Mutating a nanobody against a bacterial anti-sigma factor antagonist

The starting design was a nanobody that sat across a largely helical face of a bacterial anti-sigma factor antagonist, using all three CDR loops and a little framework.

Target sequence: MVQGFSASTTHLDNGIVAVHLHGYLDAYTAPQLDEMLGSLVEQGVTRVIMDCAELEYISSAGLGVFMAHLEPLRSAGGDLKICSLNERIATIMDMLGFQHIFHITEHPDQAYAAFMQHPDRQ

Starting nanobody: QVQLQESGGGLVQSGGSLRLSCAASRNDDDILFWGWYRQAPGNQRELVASIFGTELIFYVDSVKGRFTISRDIAENTVYLQMNSLNPEDTAVYYCKGVTWEGYEADAYWGKGTQVTVSS

Modelled complex:
Amino acid sequence: MVQGFSASTTHLDNGIVAVHLHGYLDAYTAPQLDEMLGSLVEQGVTRVIMDCAELEYISSAGLGVFMAHLEPLRSAGGDLKICSLNERIATIMDMLGFQHIFHITEHPDQAYAAFMQHPDRQ
Amino acid sequence: QVQLQESGGGLVQSGGSLRLSCAASRNDDDILFWGWYRQAPGNQRELVASIFGTELIFYVDSVKGRFTISRDIAENTVYLQMNSLNPEDTAVYYCKGVTWEGYEADAYWGKGTQVTVSS
Repeated sequence: MVQGFSASTTHLDNGIVAVHLHGYLDAYTAPQLDEMLGSLVEQGVTRVIMDCAELEYISSAGLGVFMAHLEPLRSAGGDLKICSLNERIATIMDMLGFQHIFHITEHPDQAYAAFMQHPDRQ
Repeated sequence: QVQLQESGGGLVQSGGSLRLSCAASRNDDDILFWGWYRQAPGNQRELVASIFGTELIFYVDSVKGRFTISRDIAENTVYLQMNSLNPEDTAVYYCKGVTWEGYEADAYWGKGTQVTVSS
């Protein structure tokens, strides 16, 4: 079903996890993402890249999941970075001022590099 | 179609307080995002604080602990309580609202209200 939603993870070096979003993120599918992010936090993950390259559409409920997890990750010393937005979603992000709230990049390599400029203190 | 009106700006001494209000038109569109922005002369307009839904709140670092955003759903109004003001807070403050239907969003701006903080 091509109009559904799925998310998968890639564990990168330095404790960074990329979450690859596919399809439609709305009120019916947002709980799946919320549960996945909560599970990553329980595993001690603090550095997340939301890879939106295959994300086609997002509703207010989907954006609410991004917002709900941002401050917990930052408070734990990490971040939630967003990359590879399509034009439609990028326009919505701009309307919400999300470029002032989230770190948004065009490609996942830029988001990874940004984590390396501000590593966690030990 | 949505019209936003700010009020509550003015002149205040450093260390003082102001409360800004932004009311939306009676059409009561589904505004799910409210943001306060400010623009000092010669600068770009910048986000100050926002609220998404009823409880997802963001503040820029320069105002955390001093400013509080809140909303009154029944009056379709958002507030910005500004305490411990300093001259660097001097700007025109703008309210932004974003309405949402399905996957479509539309943004609306108020006309702004001047805040001037004297030393």

All structures and binding effects described here were computed, not measured. Numbering is sequential along each chain rather than by an antibody scheme.

The binder's Phe33, Val98 and Ala107 gathered around target Met95 and Leu96, and its Lys96 hydrogen-bonded to the Met95 backbone. In CDR2, Phe52 and Leu56 lay along the target helix from Ser60 to Ala68, while Phe58 joined framework Leu47 against target Ile101. In CDR3, Trp100 covered target Ser59, Ser60, Leu63 and Leu96, and Tyr103 reached the neighbouring loops. Each mutant was made from, and compared with, the best design so far, called the working design.

Taken as a pair, F58V+Y103V gave weaker predicted binding than the starting design. Binder Val58 still touched target Ile101. Tyr103, however, had rested on target Tyr24 and Tyr57 through Ser59 and hydrogen-bonded to Asp26, whereas valine met only Tyr57 and Arg88. Losing either aromatic ring could have caused the drop.

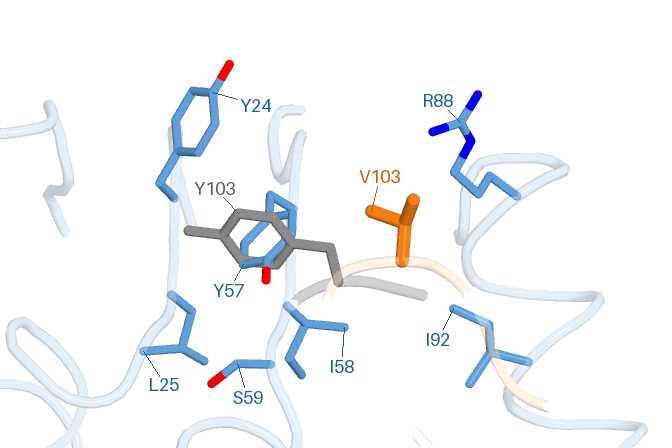
Y103V is shown with the old side chain gray, the new one orange and target residues, including Tyr24, Tyr57 and Arg88, blue. Here and below, any dashes link polar atoms that lie close in one sampled model; the discussion ignores those that don't recur across predictions.

With V98M, the binder was predicted to hold the target far less avidly. Val98 in CDR3 had nestled against target Met95 and Leu96, and the mutant could not be placed reliably. A site suited to a short, branched side chain may have had no room for a longer one.

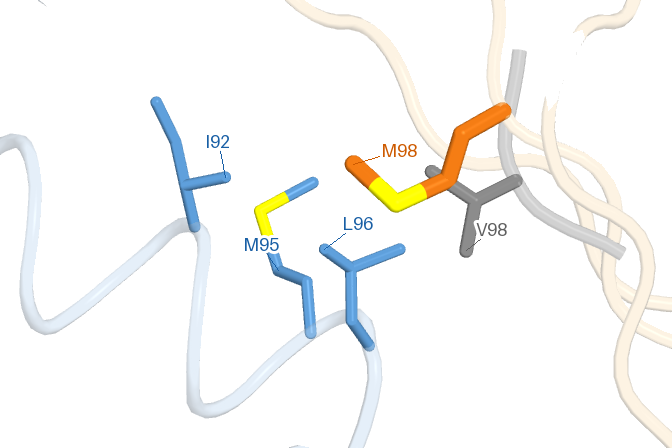
V98M is shown beside target Ile92, Met95 and Leu96.

In the presence of V98Y, modelled binding appeared greatly diminished. Again no dependable binding arrangement emerged, so there were no new contacts to inspect. Crowding against target Met95 and Leu96 would account for both tyrosine and methionine.

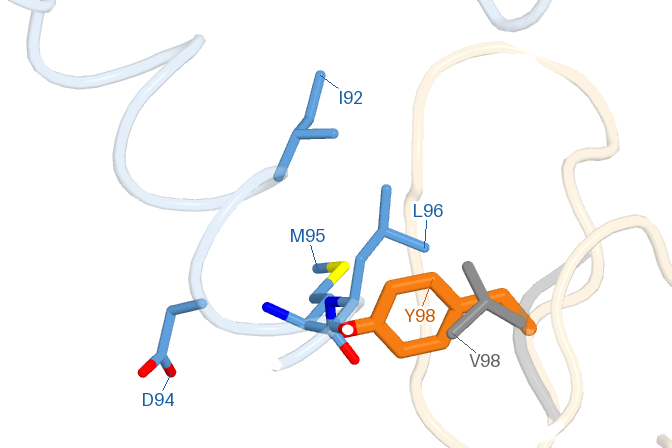
V98Y is laid onto the earlier design's pose, near target Ile92, Asp94, Met95 and Leu96.

Once mutated by L56Y+Y103R, the binder was expected to bind more strongly, and this became the working design. Tyr56 covered the same target residues as leucine, Gly64, Met67 and Ala68, with a broader side chain. Arg103 gave up the hydrogen bond to target Asp26 for one to Tyr24 and stayed against Tyr57, despite the like charge of target Arg88 nearby. The backbone of binder Gly102 also gained a bond to Tyr57. Neither mutation could be credited alone.

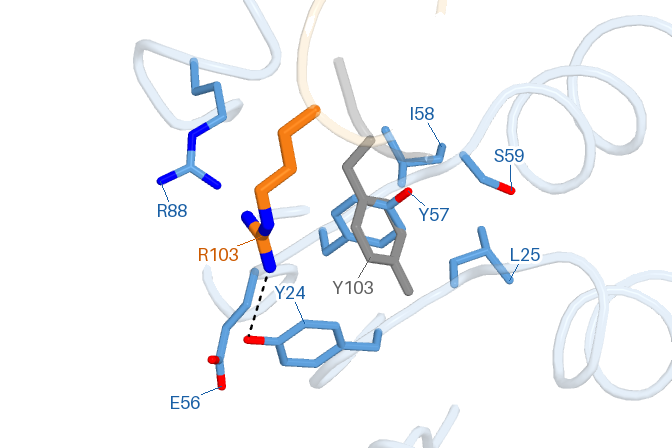
Y103R is shown among target residues including Tyr24, Tyr57 and Arg88.

W100E was a likely improvement in predicted binding and was carried forward. The tryptophan had spread over target Ile58 through Ser60, Leu63, Ile92 and Leu96. Glutamate concentrated on Ser60, hydrogen-bonding to both its side chain and its backbone. A carboxylate suits the exposed backbone amides near the start of a helix, which may have outweighed the lost packing and the bonds that binder Gly102 and Arg103 gave up to target Tyr57 and Tyr24.

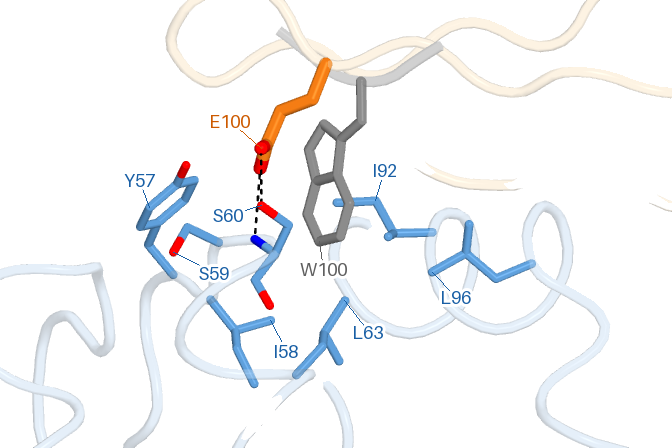
W100E is shown with target Ser59, Ser60, Leu63 and Leu96.

Relative to the working design, E100D was predicted to bind far worse. Aspartate kept the charge but lost both bonds to target Ser60 and found no lasting contact in their place. Being one methylene shorter, it probably could not reach.

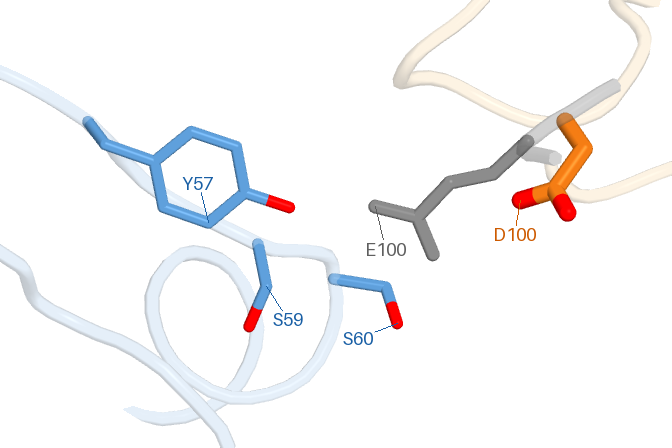
E100D is shown next to target Tyr57, Ser59 and Ser60.

Taken alone, the E100S mutant was expected to bind much less tightly than the working design. Serine likewise failed to engage target Ser60, and, as with aspartate, binder Arg103 lost contact with target Tyr24. Polarity apparently did little here without glutamate's length.

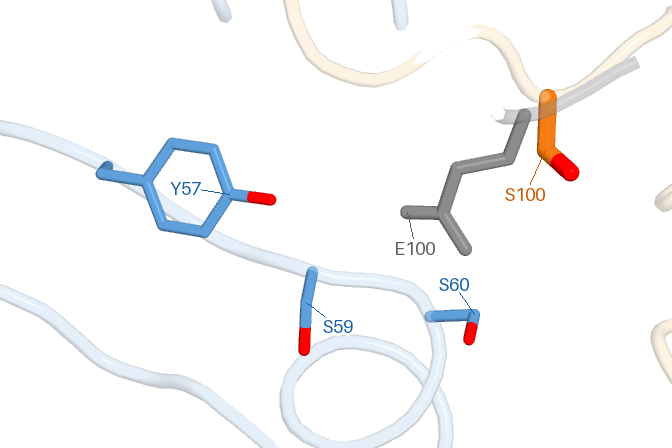
E100S is shown alongside target Tyr57, Ser59 and Ser60.

With I57P, the binder was modelled as binding less avidly. Neither residue at this CDR2 position made steady contact with the target, but binder Phe52 exchanged its contact with target Leu96 for one with Gly64. Proline may have distorted the backbone supporting that ring.

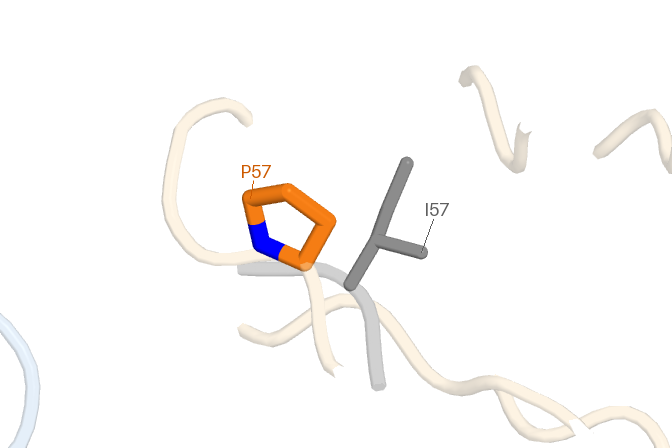
I57P is shown with no target residue close enough to be drawn.

In the presence of F52L+F58Y, predicted binding fell sharply. In the working design, Phe52 touched target Ser60, Leu63, Met67, Leu96 and Phe98; leucine retained only Leu63. Binder Tyr58 kept target Ile101 but lost His100, and binder Glu100 let go of Ser60. An underfilled hydrophobic patch was a plausible cause, although the two mutations were not separated.

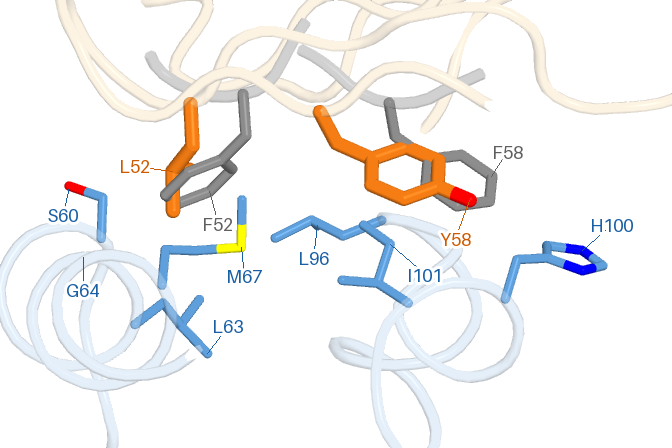
F52L+F58Y is shown with target Leu63, Met67, Leu96, His100 and Ile101.

When the binder carried D106N, it was expected to bind more strongly, and the mutation was kept. Asp106 in CDR3 had only grazed target Met95, and asparagine had no persistent contact, so direct interactions did not explain the gain. Binder Glu104 did acquire a salt bridge to target Arg88, suggesting that removing a nearby negative charge let the loop settle differently.

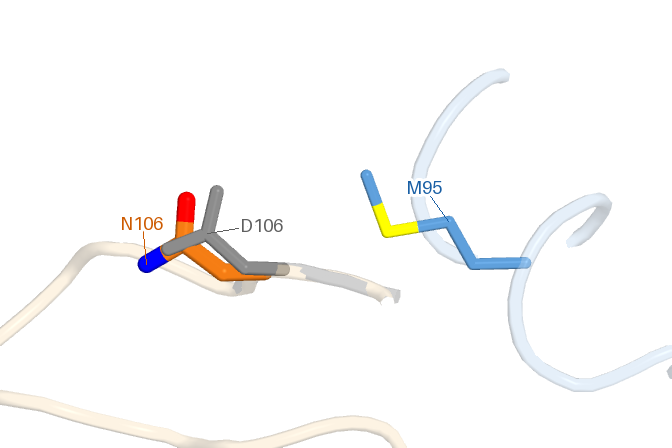
D106N is shown near target Met95.

F33L+K96F was likely a major setback for predicted binding. Phe33 in CDR1 had leaned on target Leu96, while the binder's Lys96 had lain against target Met95 and bonded to its backbone. The mutant yielded no trustworthy pose. A phenylalanine side chain cannot donate that bond, and leucine offers less surface than a ring, so either change might have been responsible.

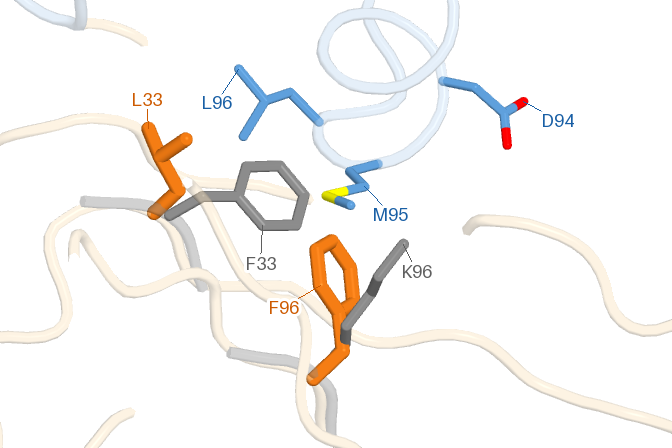
F33L+K96F is laid onto the earlier design's pose, beside target Asp94, Met95 and Leu96.

Compared with the working design, G102V was computed to bind far worse. Gly102 had merely brushed target Tyr57, and valine made no stable contact. Elsewhere, binder Glu100 lost its bond to the target Ser60 backbone, and binder Leu32 and Phe52 lost target Leu96 and Met67, respectively. CDR3 may have needed a turn that glycine adopts easily and valine resists.

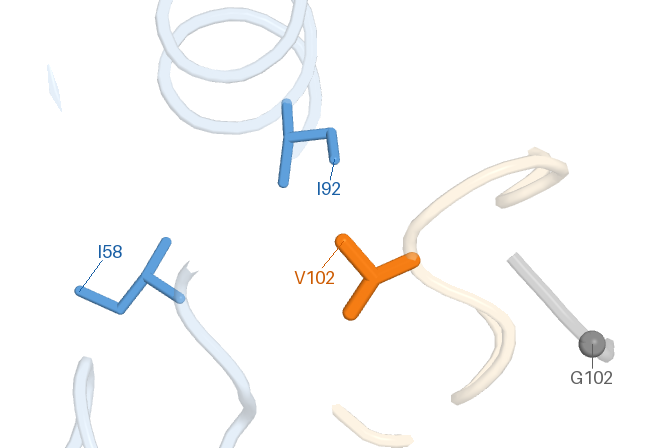
G102V is shown near target Ile58 and Ile92, with the old binder laid onto the new pose.

On its own, F52K gave a mutant predicted to bind much less tightly. Lysine ran along target Ser60, Gly64 and Met67 but abandoned Leu63, Leu96 and Phe98. A flexible, charged chain was presumably a poor substitute for a ring among these nonpolar residues.

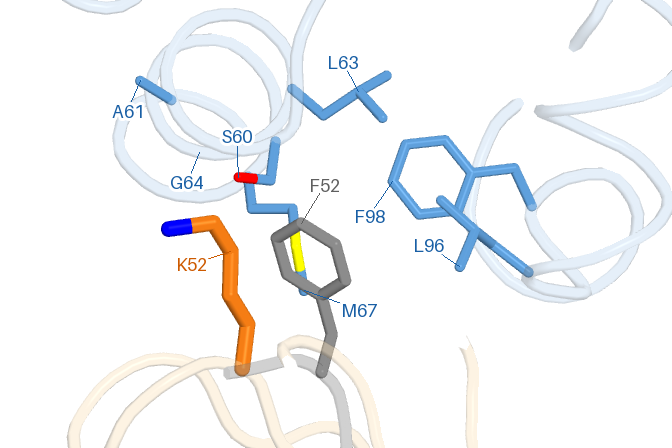
F52K is shown with target Ser60, Leu63, Met67, Leu96 and Phe98.

With F52I+E100V, the binder was expected to bind far less avidly. The whole pose shifted: Ile52 now met target Gly97, Phe98 and Ile101, and Val100 touched target Leu96 instead of bonding to Ser60. Binder Lys96 also lost its bond to target Met95. Changing two anchors together probably allowed the nanobody to slide.

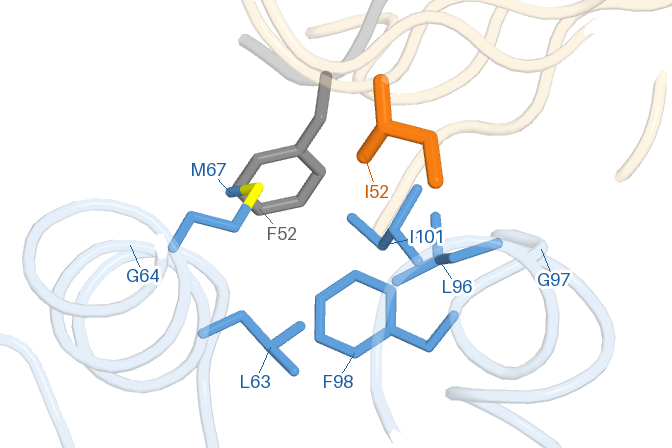
F52I is shown with target Leu63, Met67, Gly97, Phe98 and Ile101.

In the presence of A105W, modelled binding appeared enhanced, and this mutant became the working design. Ala105 in CDR3 had scarcely reached target Ile92 and Met95. Tryptophan pressed against both, added Ser59, Ser60, Leu63 and Leu96, and hydrogen-bonded to Tyr57, reclaiming much of the surface once covered by binder Trp100. Binder Arg103 also gained a bond to target Gln3. Together these seemed to outweigh the loss of two links to target Arg88, the Glu104 salt bridge and a backbone hydrogen bond from Arg103.

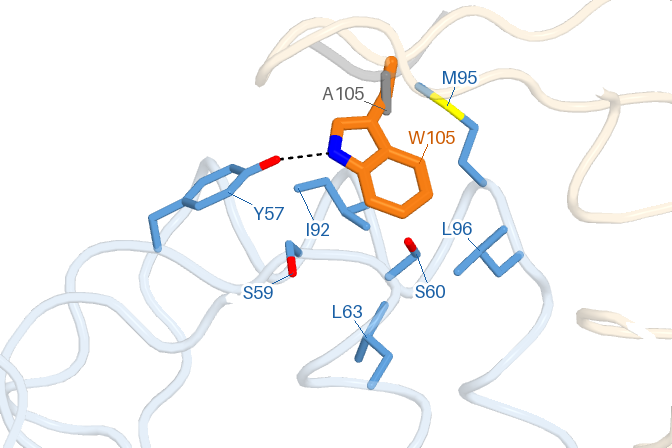
A105W is shown among target Tyr57, Ser60, Leu63, Ile92, Met95 and Leu96.

Once given E100T+R103N, the binder was predicted to bind much less strongly. Thr100 lost hold of target Ser60. Asn103 traded the bond to target Gln3 for bonds to Tyr57 and, through its backbone, Arg88, while binder Trp105 lost its own bond to Tyr57. The result matched those of other short residues at position 100, though R103N may have contributed.

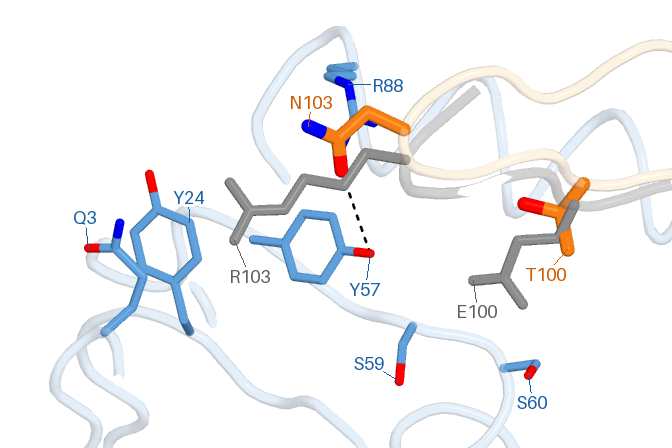
E100T+R103N is shown with target Gln3, Tyr24, Tyr57, Ser60 and Arg88.

V98W+E100T was, by prediction, a severe setback. The binder's Val98 had touched target Met95 and Leu96 and its Glu100 had bonded to Ser60, but the mutant could not be positioned with confidence. Excess bulk at one site and insufficient reach at the other were both plausible causes.

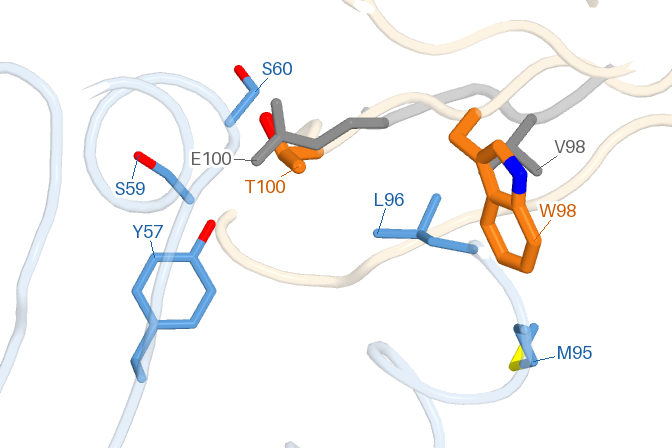
V98W+E100T is shown near target Ser60, Met95 and Leu96.

Relative to the working design, F52V probably bound worse in the model and was not kept. Valine retained target Phe98 but lost Ser60, Leu63, Met67 and Leu96, and binder Arg103 lost its bond to target Gln3. Hydrophobicity alone seemed insufficient without the span of the ring.

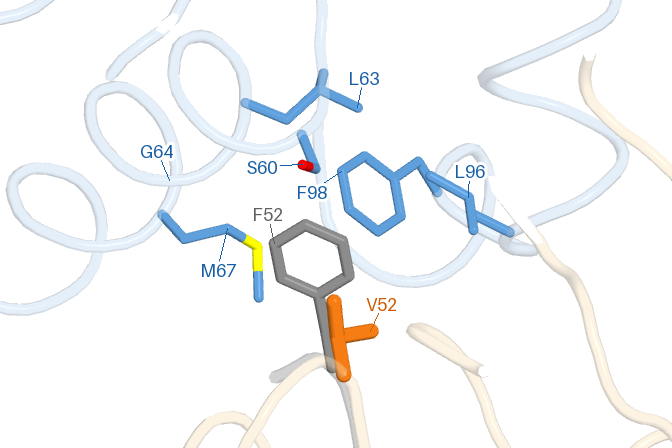
F52V is shown with target Ser60, Leu63, Met67, Leu96 and Phe98.

The best design overall carried L56Y+W100E+Y103R+A105W+D106N. It was predicted to bind far better than the start, with a confidently modelled interface.

Final nanobody: QVQLQESGGGLVQSGGSLRLSCAASRNDDDILFWGWYRQAPGNQRELVASIFGTEYIFYVDSVKGRFTISRDIAENTVYLQMNSLNPEDTAVYYCKGVTEEGREWNAYWGKGTQVTVSS

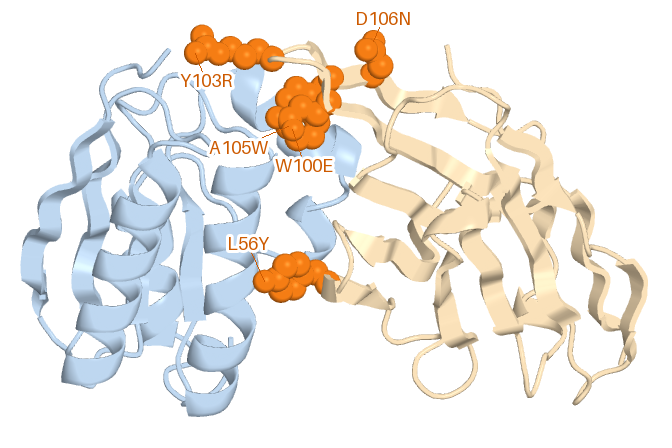
The final complex is shown with the target pale blue, the binder pale orange and side chains that differ from the start as orange spheres.

Against this target, the predictions favored aromatic rings on the hydrophobic face: binder Phe52 against target Leu63, Met67, Leu96 and Phe98, and Trp105 against Leu63, Ile92, Met95 and Leu96. They favored glutamate at binder position 100, long enough to bond to both the side chain and backbone of target Ser60, and a compact valine at 98. Binder Phe33, Lys96 and Phe58 were best retained, and Tyr56 with Arg103 was preferred, although all of these were judged only in paired mutations. Away from the main contacts, neutral asparagine was favored over aspartate at 106. The changes to avoid in the binder were extra bulk at 98, short side chains at 100, aliphatic or charged residues at 52, and substitutions likely to constrain the loops, such as proline at 57 or valine in place of Gly102.